Q: How does a binder grip a site where greasy side chains lie among acids and small polar groups?

A: It has to cover the nonpolar surface while giving any buried polar group a partner. The target is a DUF7691 family protein from Nocardia yamanashiensis, and the binder is a nanobody, numbered sequentially along its chain. Every structure and effect here is predicted, with no binding measurements behind it.

Q: These are the starting sequences.

Target: MSYAVMPYAVDVNRIRAAVDAGTSFPDGYAFKDFCAAEGAMLANEGWWGMRSAYFDVVDAALSELGAGFKVSHLVFSGAPVSVPVEDFPVIGYVGNDRVGEYADALAALDLGGVDAGVRESITQLREWFEDCRARGTGWVSFYH

Nanobody: EVQLVESGGGLVQAGGSLRLSCVASGITIDFDFAAWYRQPPGNERDWVATIVHDWTNYADSVKGRFTVSRDNAKNTLYLQMNSLEPEDTATYYCWDIDTDIWGQGTLVTVSS

Modelled complex:
Amino acid sequence: MSYAVMPYAVDVNRIRAAVDAGTSFPDGYAFKDFCAAEGAMLANEGWWGMRSAYFDVVDAALSELGAGFKVSHLVFSGAPVSVPVEDFPVIGYVGNDRVGEYADALAALDLGGVDAGVRESITQLREWFEDCRARGTGWVSFYH
Amino acid sequence: EVQLVESGGGLVQAGGSLRLSCVASGITIDFDFAAWYRQPPGNERDWVATIVHDWTNYADSVKGRFTVSRDNAKNTLYLQMNSLEPEDTATYYCWDIDTDIWGQGTLVTVSS
């Protein structure tokens, strides 16, 4: 009964172009395989072996730090294309043109007073968005 | 044994409203991370709405007509369905994400 956030750096414009050209996904796991093939999985040690309540812990820290967003809202934001999903994976994304705004918000945070476990998770979140920005991609996550 | 039980379904005319409820038996569930799905007759189960605490997200087909909410004092998840259309006819299911428990469903029939 523990879950993980499985994040990918992947070009969301390429995902949409593939669907426009006739690619379809029978379920969320097929879409995850596509993201893995077309992009790169990001390191997720700070987001492994968790339950949904952990989003609350991280979001409370982000709020206290003045981040201006909640990670739960990104993870639960839905897929960039139509994907038939009955339950898991829960899909979220940030488009290519918006990853920089999250990278900037995260880079501005002072993590010095944050509990070590939560600091690891927020540091990893910062690394995800900077990596996506550096690659010129979006960010797509699968929670399962 | 833990169960989710949906209620509030029934027959309603197009343009009408229904309020669905979902409660857990056996344990207390806060529905902090929960969703509603629906399965139209002869079709696959489709996502309707998700709630994360006070934040909600909806399928395009129901935006502006459906509202997910919960009552923490009653540990009840709700789906308020307004301006119902025949295409909303389905069995509606609640899902608690963290426990991975589904309800048995409640049938909503919208007649024209």

Where do they meet?

A: The nanobody's CDR loops lie against target helices bearing S52, D56, H73 and F76. Its CDR3 and framework also reach the target's acidic loop from V85 to F88. Every substitution is in the nanobody.

Q: What does F33Y/T99D do?

A: Predicted binding is improved, and this candidate becomes the baseline. In CDR1, Y33 keeps the phenylalanine's packing on target S52, D56 and F76, adds F55, and hydrogen-bonds to D56. CDR3 position 99 only grazes the target before and after, so the new hydroxyl is the likelier cause.

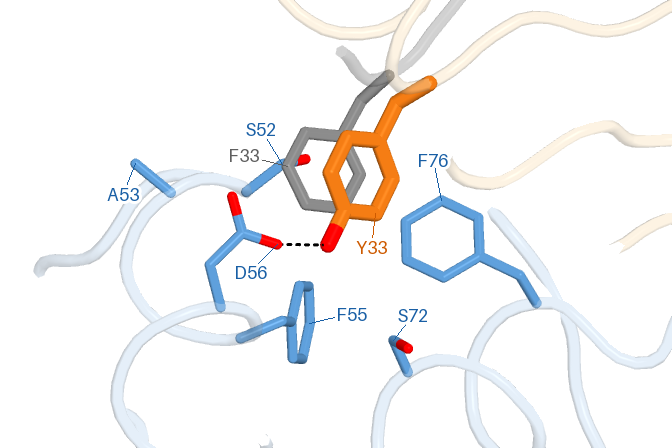
F33Y beside target S52, F55, D56 and F76, with the old side chain gray, the new one orange and the target's residues blue. Dashes in these pictures mark polar contacts in a single prediction; the discussion ignores those that don't recur across predictions.

Q: And N57T/D98S?

A: The pair is computed to be favorable and is carried forward. In CDR2, T57 rests against target S77, whose backbone the asparagine hydrogen-bonded. In CDR3, S98 retains bonds to target R51 and S52 but gives up one to the S52 backbone. Shedding a charge near an acidic surface may help, though neither substitution is isolated.

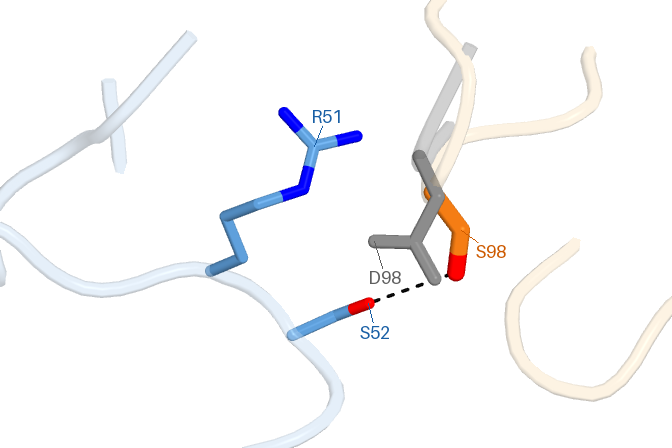
D98S with target R51 and S52.

Q: How does H53T/I97M fare?

A: Predicted affinity is much lower, and no reliable complex emerges. Baseline H53, in CDR2, hydrogen-bonds to target D56, while I97 leans on target F76 and F88. Threonine may fall short of the acid, and flexible methionine may brace the rings poorly.

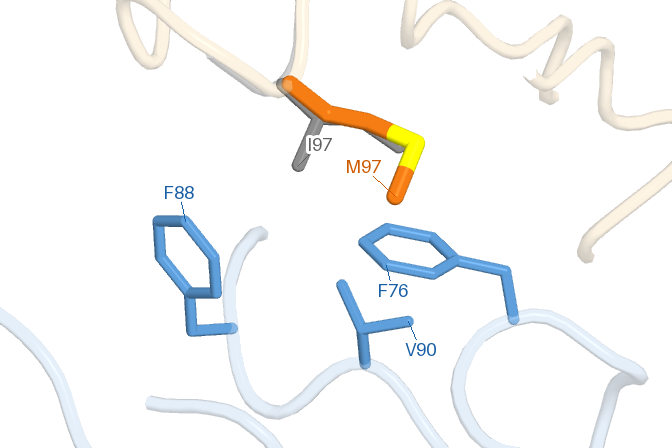
I97M overlaid on the baseline pose, near target F76, F88 and V90.

Q: What about V52P/I97G/S98K?

A: It is predicted to be severely damaging, leaving the binding mode uncertain. Nanobody V52 and I97 both touch target F76 in the baseline. Glycine removes a side chain there, proline constrains CDR2, and lysine replaces the small partner of target S52. Any of these could be responsible.

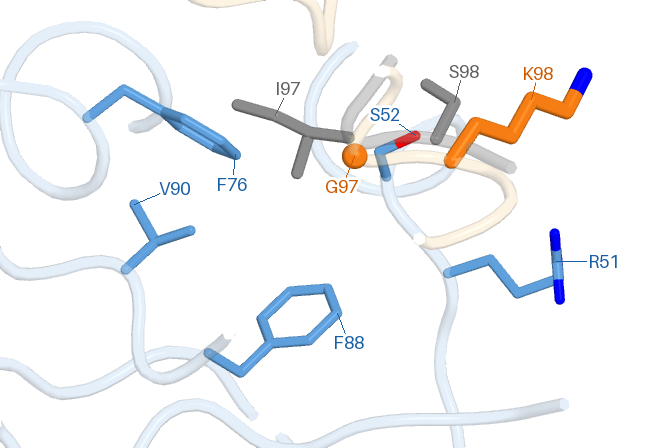
I97G and S98K on the baseline pose, with target R51, S52, F76 and F88.

Q: What comes of Y33W/V52F/D100T?

A: Predicted binding is sharply reduced, with no dependable placement. Tryptophan lacks the hydroxyl that Y33 offers target D56, and two enlarged side chains may crowd target F76. D100's contact with target F88 is also at stake.

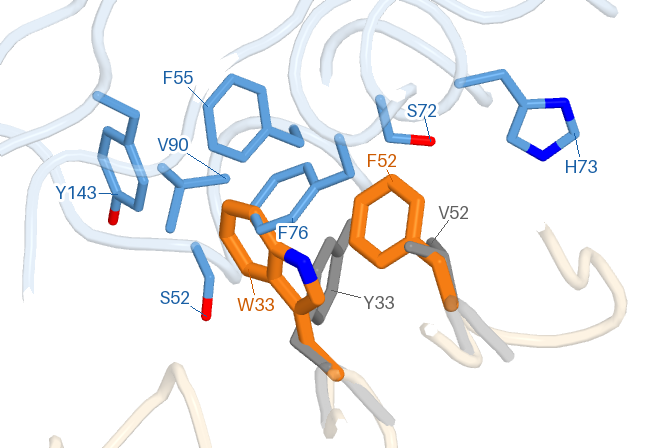
Y33W and V52F superposed on the baseline pose, around target S52, F55 and F76.

Q: And V52I/W55L, both in CDR2?

A: This candidate is computed to be highly unfavorable and finds no clear pose. Baseline W55 lies on target H73 and F76, and V52 also meets F76. Leucine cannot supply the same broad, flat face, though the bulkier isoleucine may contribute too.

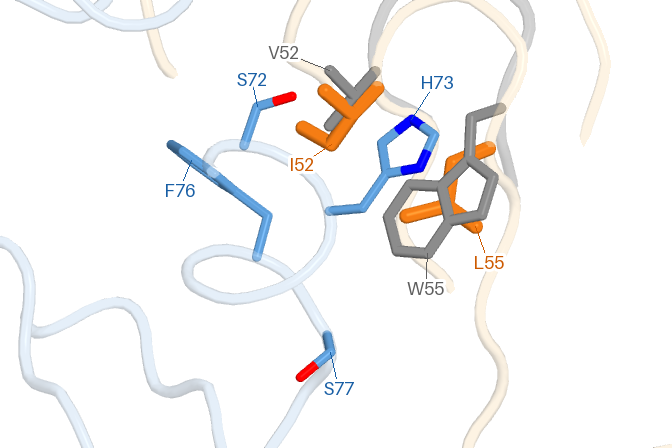
W55L and V52I near target H73, F76 and S77.

Q: What happens with W55L/T57S/S98D?

A: Predicted affinity is far lower, and the complex is ill-defined. Besides losing the W55 ring, the nanobody trims T57, which touches target S77, and puts an acid back beside target S52. The costs cannot be separated.

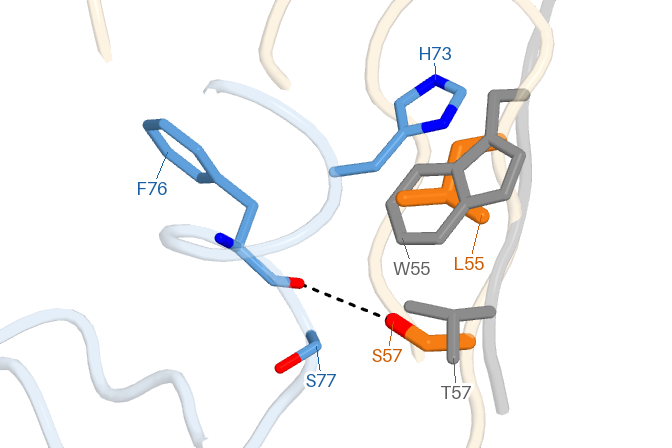
W55L and T57S with target H73, F76 and S77.

Q: How about Y33A/W55L/D99E?

A: The set is predicted to be very damaging, with no trustworthy pose. D99 has no lasting target contact, so the likelier cause is removing two rings that meet target F76, along with Y33's bond to target D56.

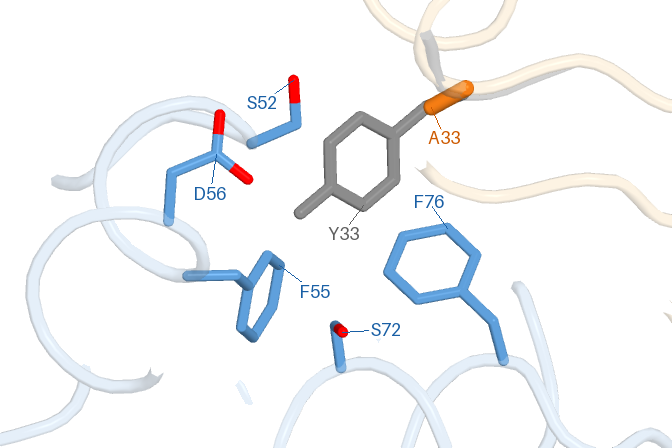
Y33A laid onto the baseline pose, facing target F55, D56 and F76.

Q: What does D30N/D32N/I97W do?

A: Predicted binding is greatly improved, making this the new baseline. W97 packs on target F76 and V90, where isoleucine met F76 and F88. Elsewhere, nanobody R45 gains a hydrogen bond to the backbone of target V85, D46 to target S82, and T50 to the backbone of target F76. Nanobody Y33, W55 and W102 lose contact with target S72, F76 and D87, respectively.

The larger ring may reseat the nanobody. CDR1 positions 30 and 32 make no steady contact before or after, but neutralizing them could ease repulsion from the acidic target, so tryptophan cannot take sole credit.

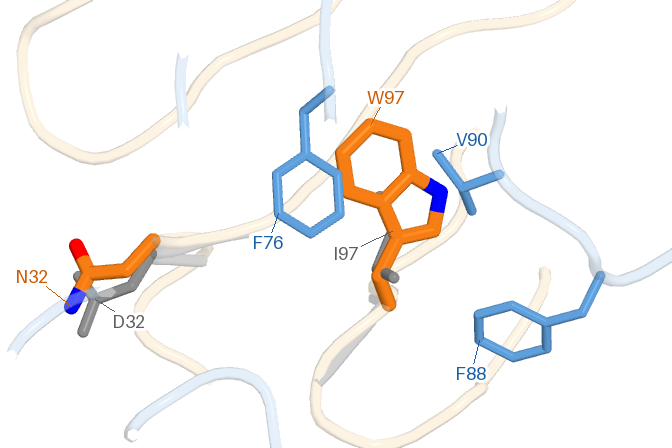
I97W and D32N, with target F76, F88 and V90.

Q: What of Y33R/D100S?

A: It is computed to be strongly unfavorable, without a convincing pose. Serine removes a charge near target D87, and arginine might pair with target D56. Those possible benefits apparently do not replace Y33's ring packing or D100's contact with target F88.

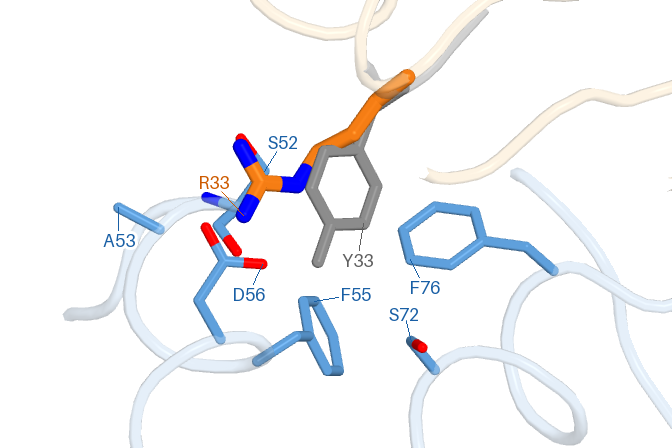
Y33R set on the baseline pose, among target S52, F55, D56 and F76.

Q: And Y33D/T50L?

A: Predicted binding is heavily reduced, and the docking is unresolved. Aspartate would put an acid beside target D56 in place of a hydrogen-bond donor. Leucine lacks the hydroxyl with which T50, in CDR2, can bond to the backbone of target F76.

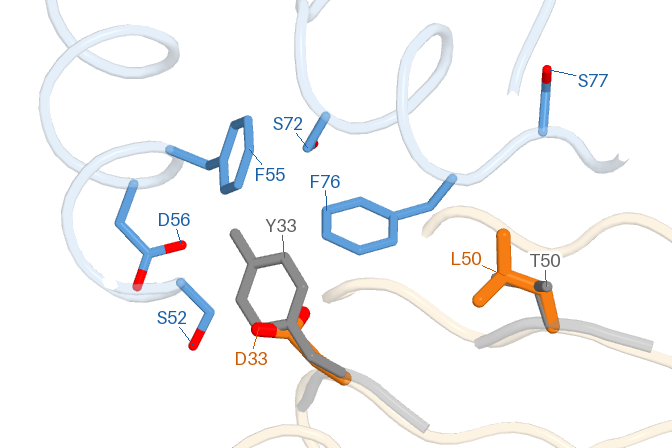
Y33D and T50L overlaid on the baseline pose, with target D56, F76 and S77.

Q: How does Y33R/S98R compare?

A: Predicted affinity is much lower, with no settled pose. Positive charge might seem suited to this target, but Y33 and S98 both fit against target S52, where long, charged side chains may be hard to accommodate.

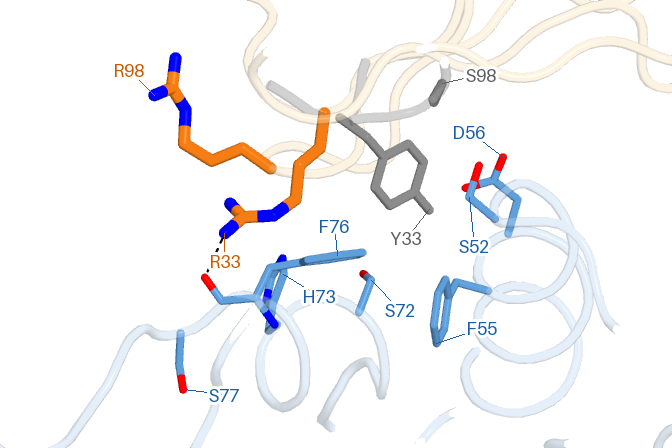
Y33R and S98R near target S52, F55, D56 and F76.

Q: What about W55F/W97M?

A: Replacing both tryptophans is predicted to be severely damaging, and no firm pose remains. Baseline W55 covers target H73 and S77, while W97 spans target F76 and V90. The replacements are hydrophobic but smaller, suggesting that shape matters at one or both positions.

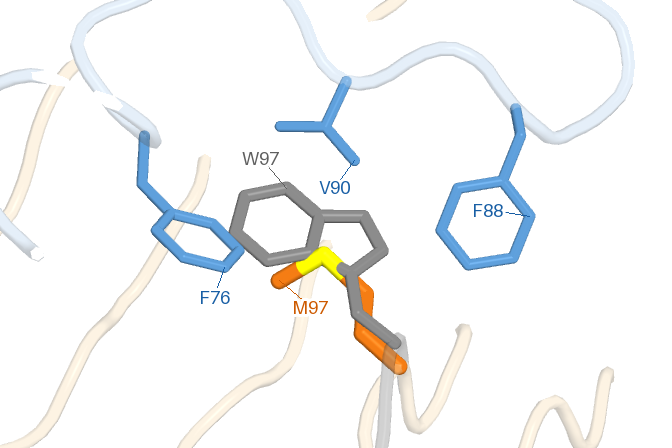
W97M beside target F76, F88 and V90.

Q: And V52I/D100N?

A: This candidate is computed to be markedly unfavorable, although it retains a pose. I52 keeps valine's contact with target F76 and adds H73. N100 still touches target F88 without the like charge near D87, and nanobody Y33 regains target S72. These contacts look harmless and do not explain the loss.

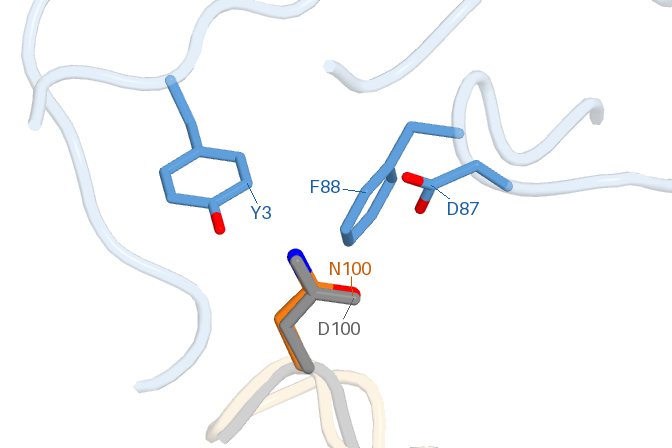
D100N with target Y3, D87 and F88.

Q: What follows from W55V/S98Y/D100N?

A: Predicted binding is greatly reduced, with no credible arrangement. Valine offers target H73 and S77 much less surface than tryptophan, and tyrosine may be too large where S98 bonds to target S52. The share due to N100, near target D87 and F88, is unclear.

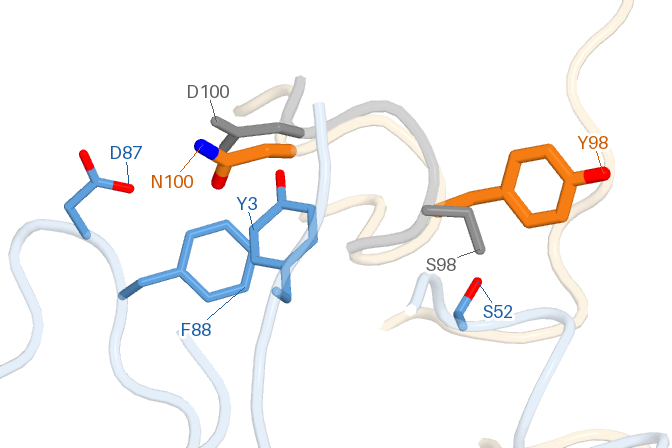
S98Y and D100N placed on the baseline pose, with target S52, D87 and F88.

Q: How does W55Y/T57Y fare?

A: Predicted affinity is far lower, and the pose is uncertain. Tyrosine keeps an aromatic at 55 but may cover target H73 less well, while a ring replacing compact T57 could crowd target S77.

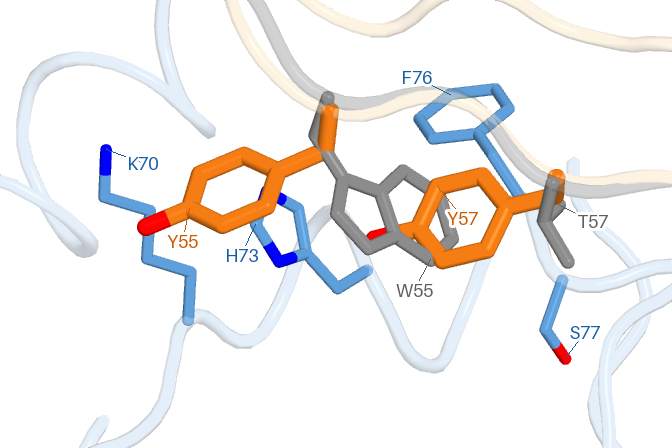
W55Y and T57Y superposed on the baseline pose, near target H73, F76 and S77.

Q: Which design is best overall?

A: The one combining F33Y/T99D, N57T/D98S and D30N/D32N/I97W. Its predicted binding is much improved over the start, and its interface is modelled with confidence.

Final nanobody: EVQLVESGGGLVQAGGSLRLSCVASGITINFNYAAWYRQPPGNERDWVATIVHDWTTYADSVKGRFTVSRDNAKNTLYLQMNSLEPEDTATYYCWDWSDDIWGQGTLVTVSS

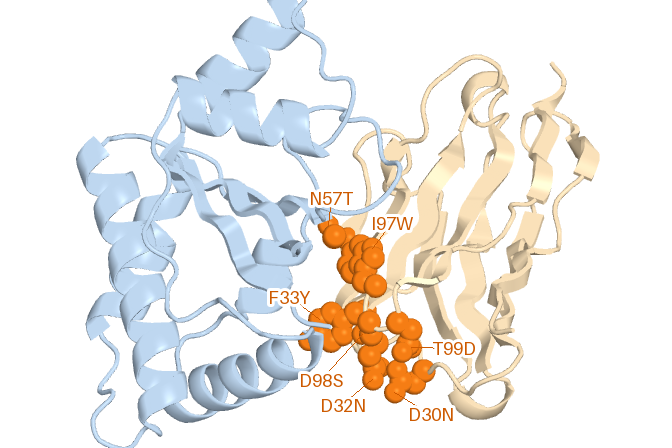
The final complex, with the target pale blue, the nanobody pale orange and side chains that differ from the start as orange spheres.

Q: What does this target want from a binder?

A: The predictions favor surrounding target F76 with nanobody rings at 33 and 97 and compact side chains at 50 and 52. Tyrosine at 33 both packs and bonds to target D56, as does histidine at 53. Tryptophan suits 55, against target H73, and 97, reaching target V90. Small hydroxyl residues suit 50, 57 and 98, and neutral amides at 30 and 32 accompany the large gain. Along the target's S82 to F88 loop, nanobody R45 and D46 supply hydrogen bonds, while Y37, W95 and W102 pack.

The predictions disfavor candidates that shrink those tryptophans, put charge at 33, or add bulk at 52 or 98. Those replacing D100 also fare badly, despite its nearness to target D87. Since every substitution comes with others, these preferences for individual positions remain inferences.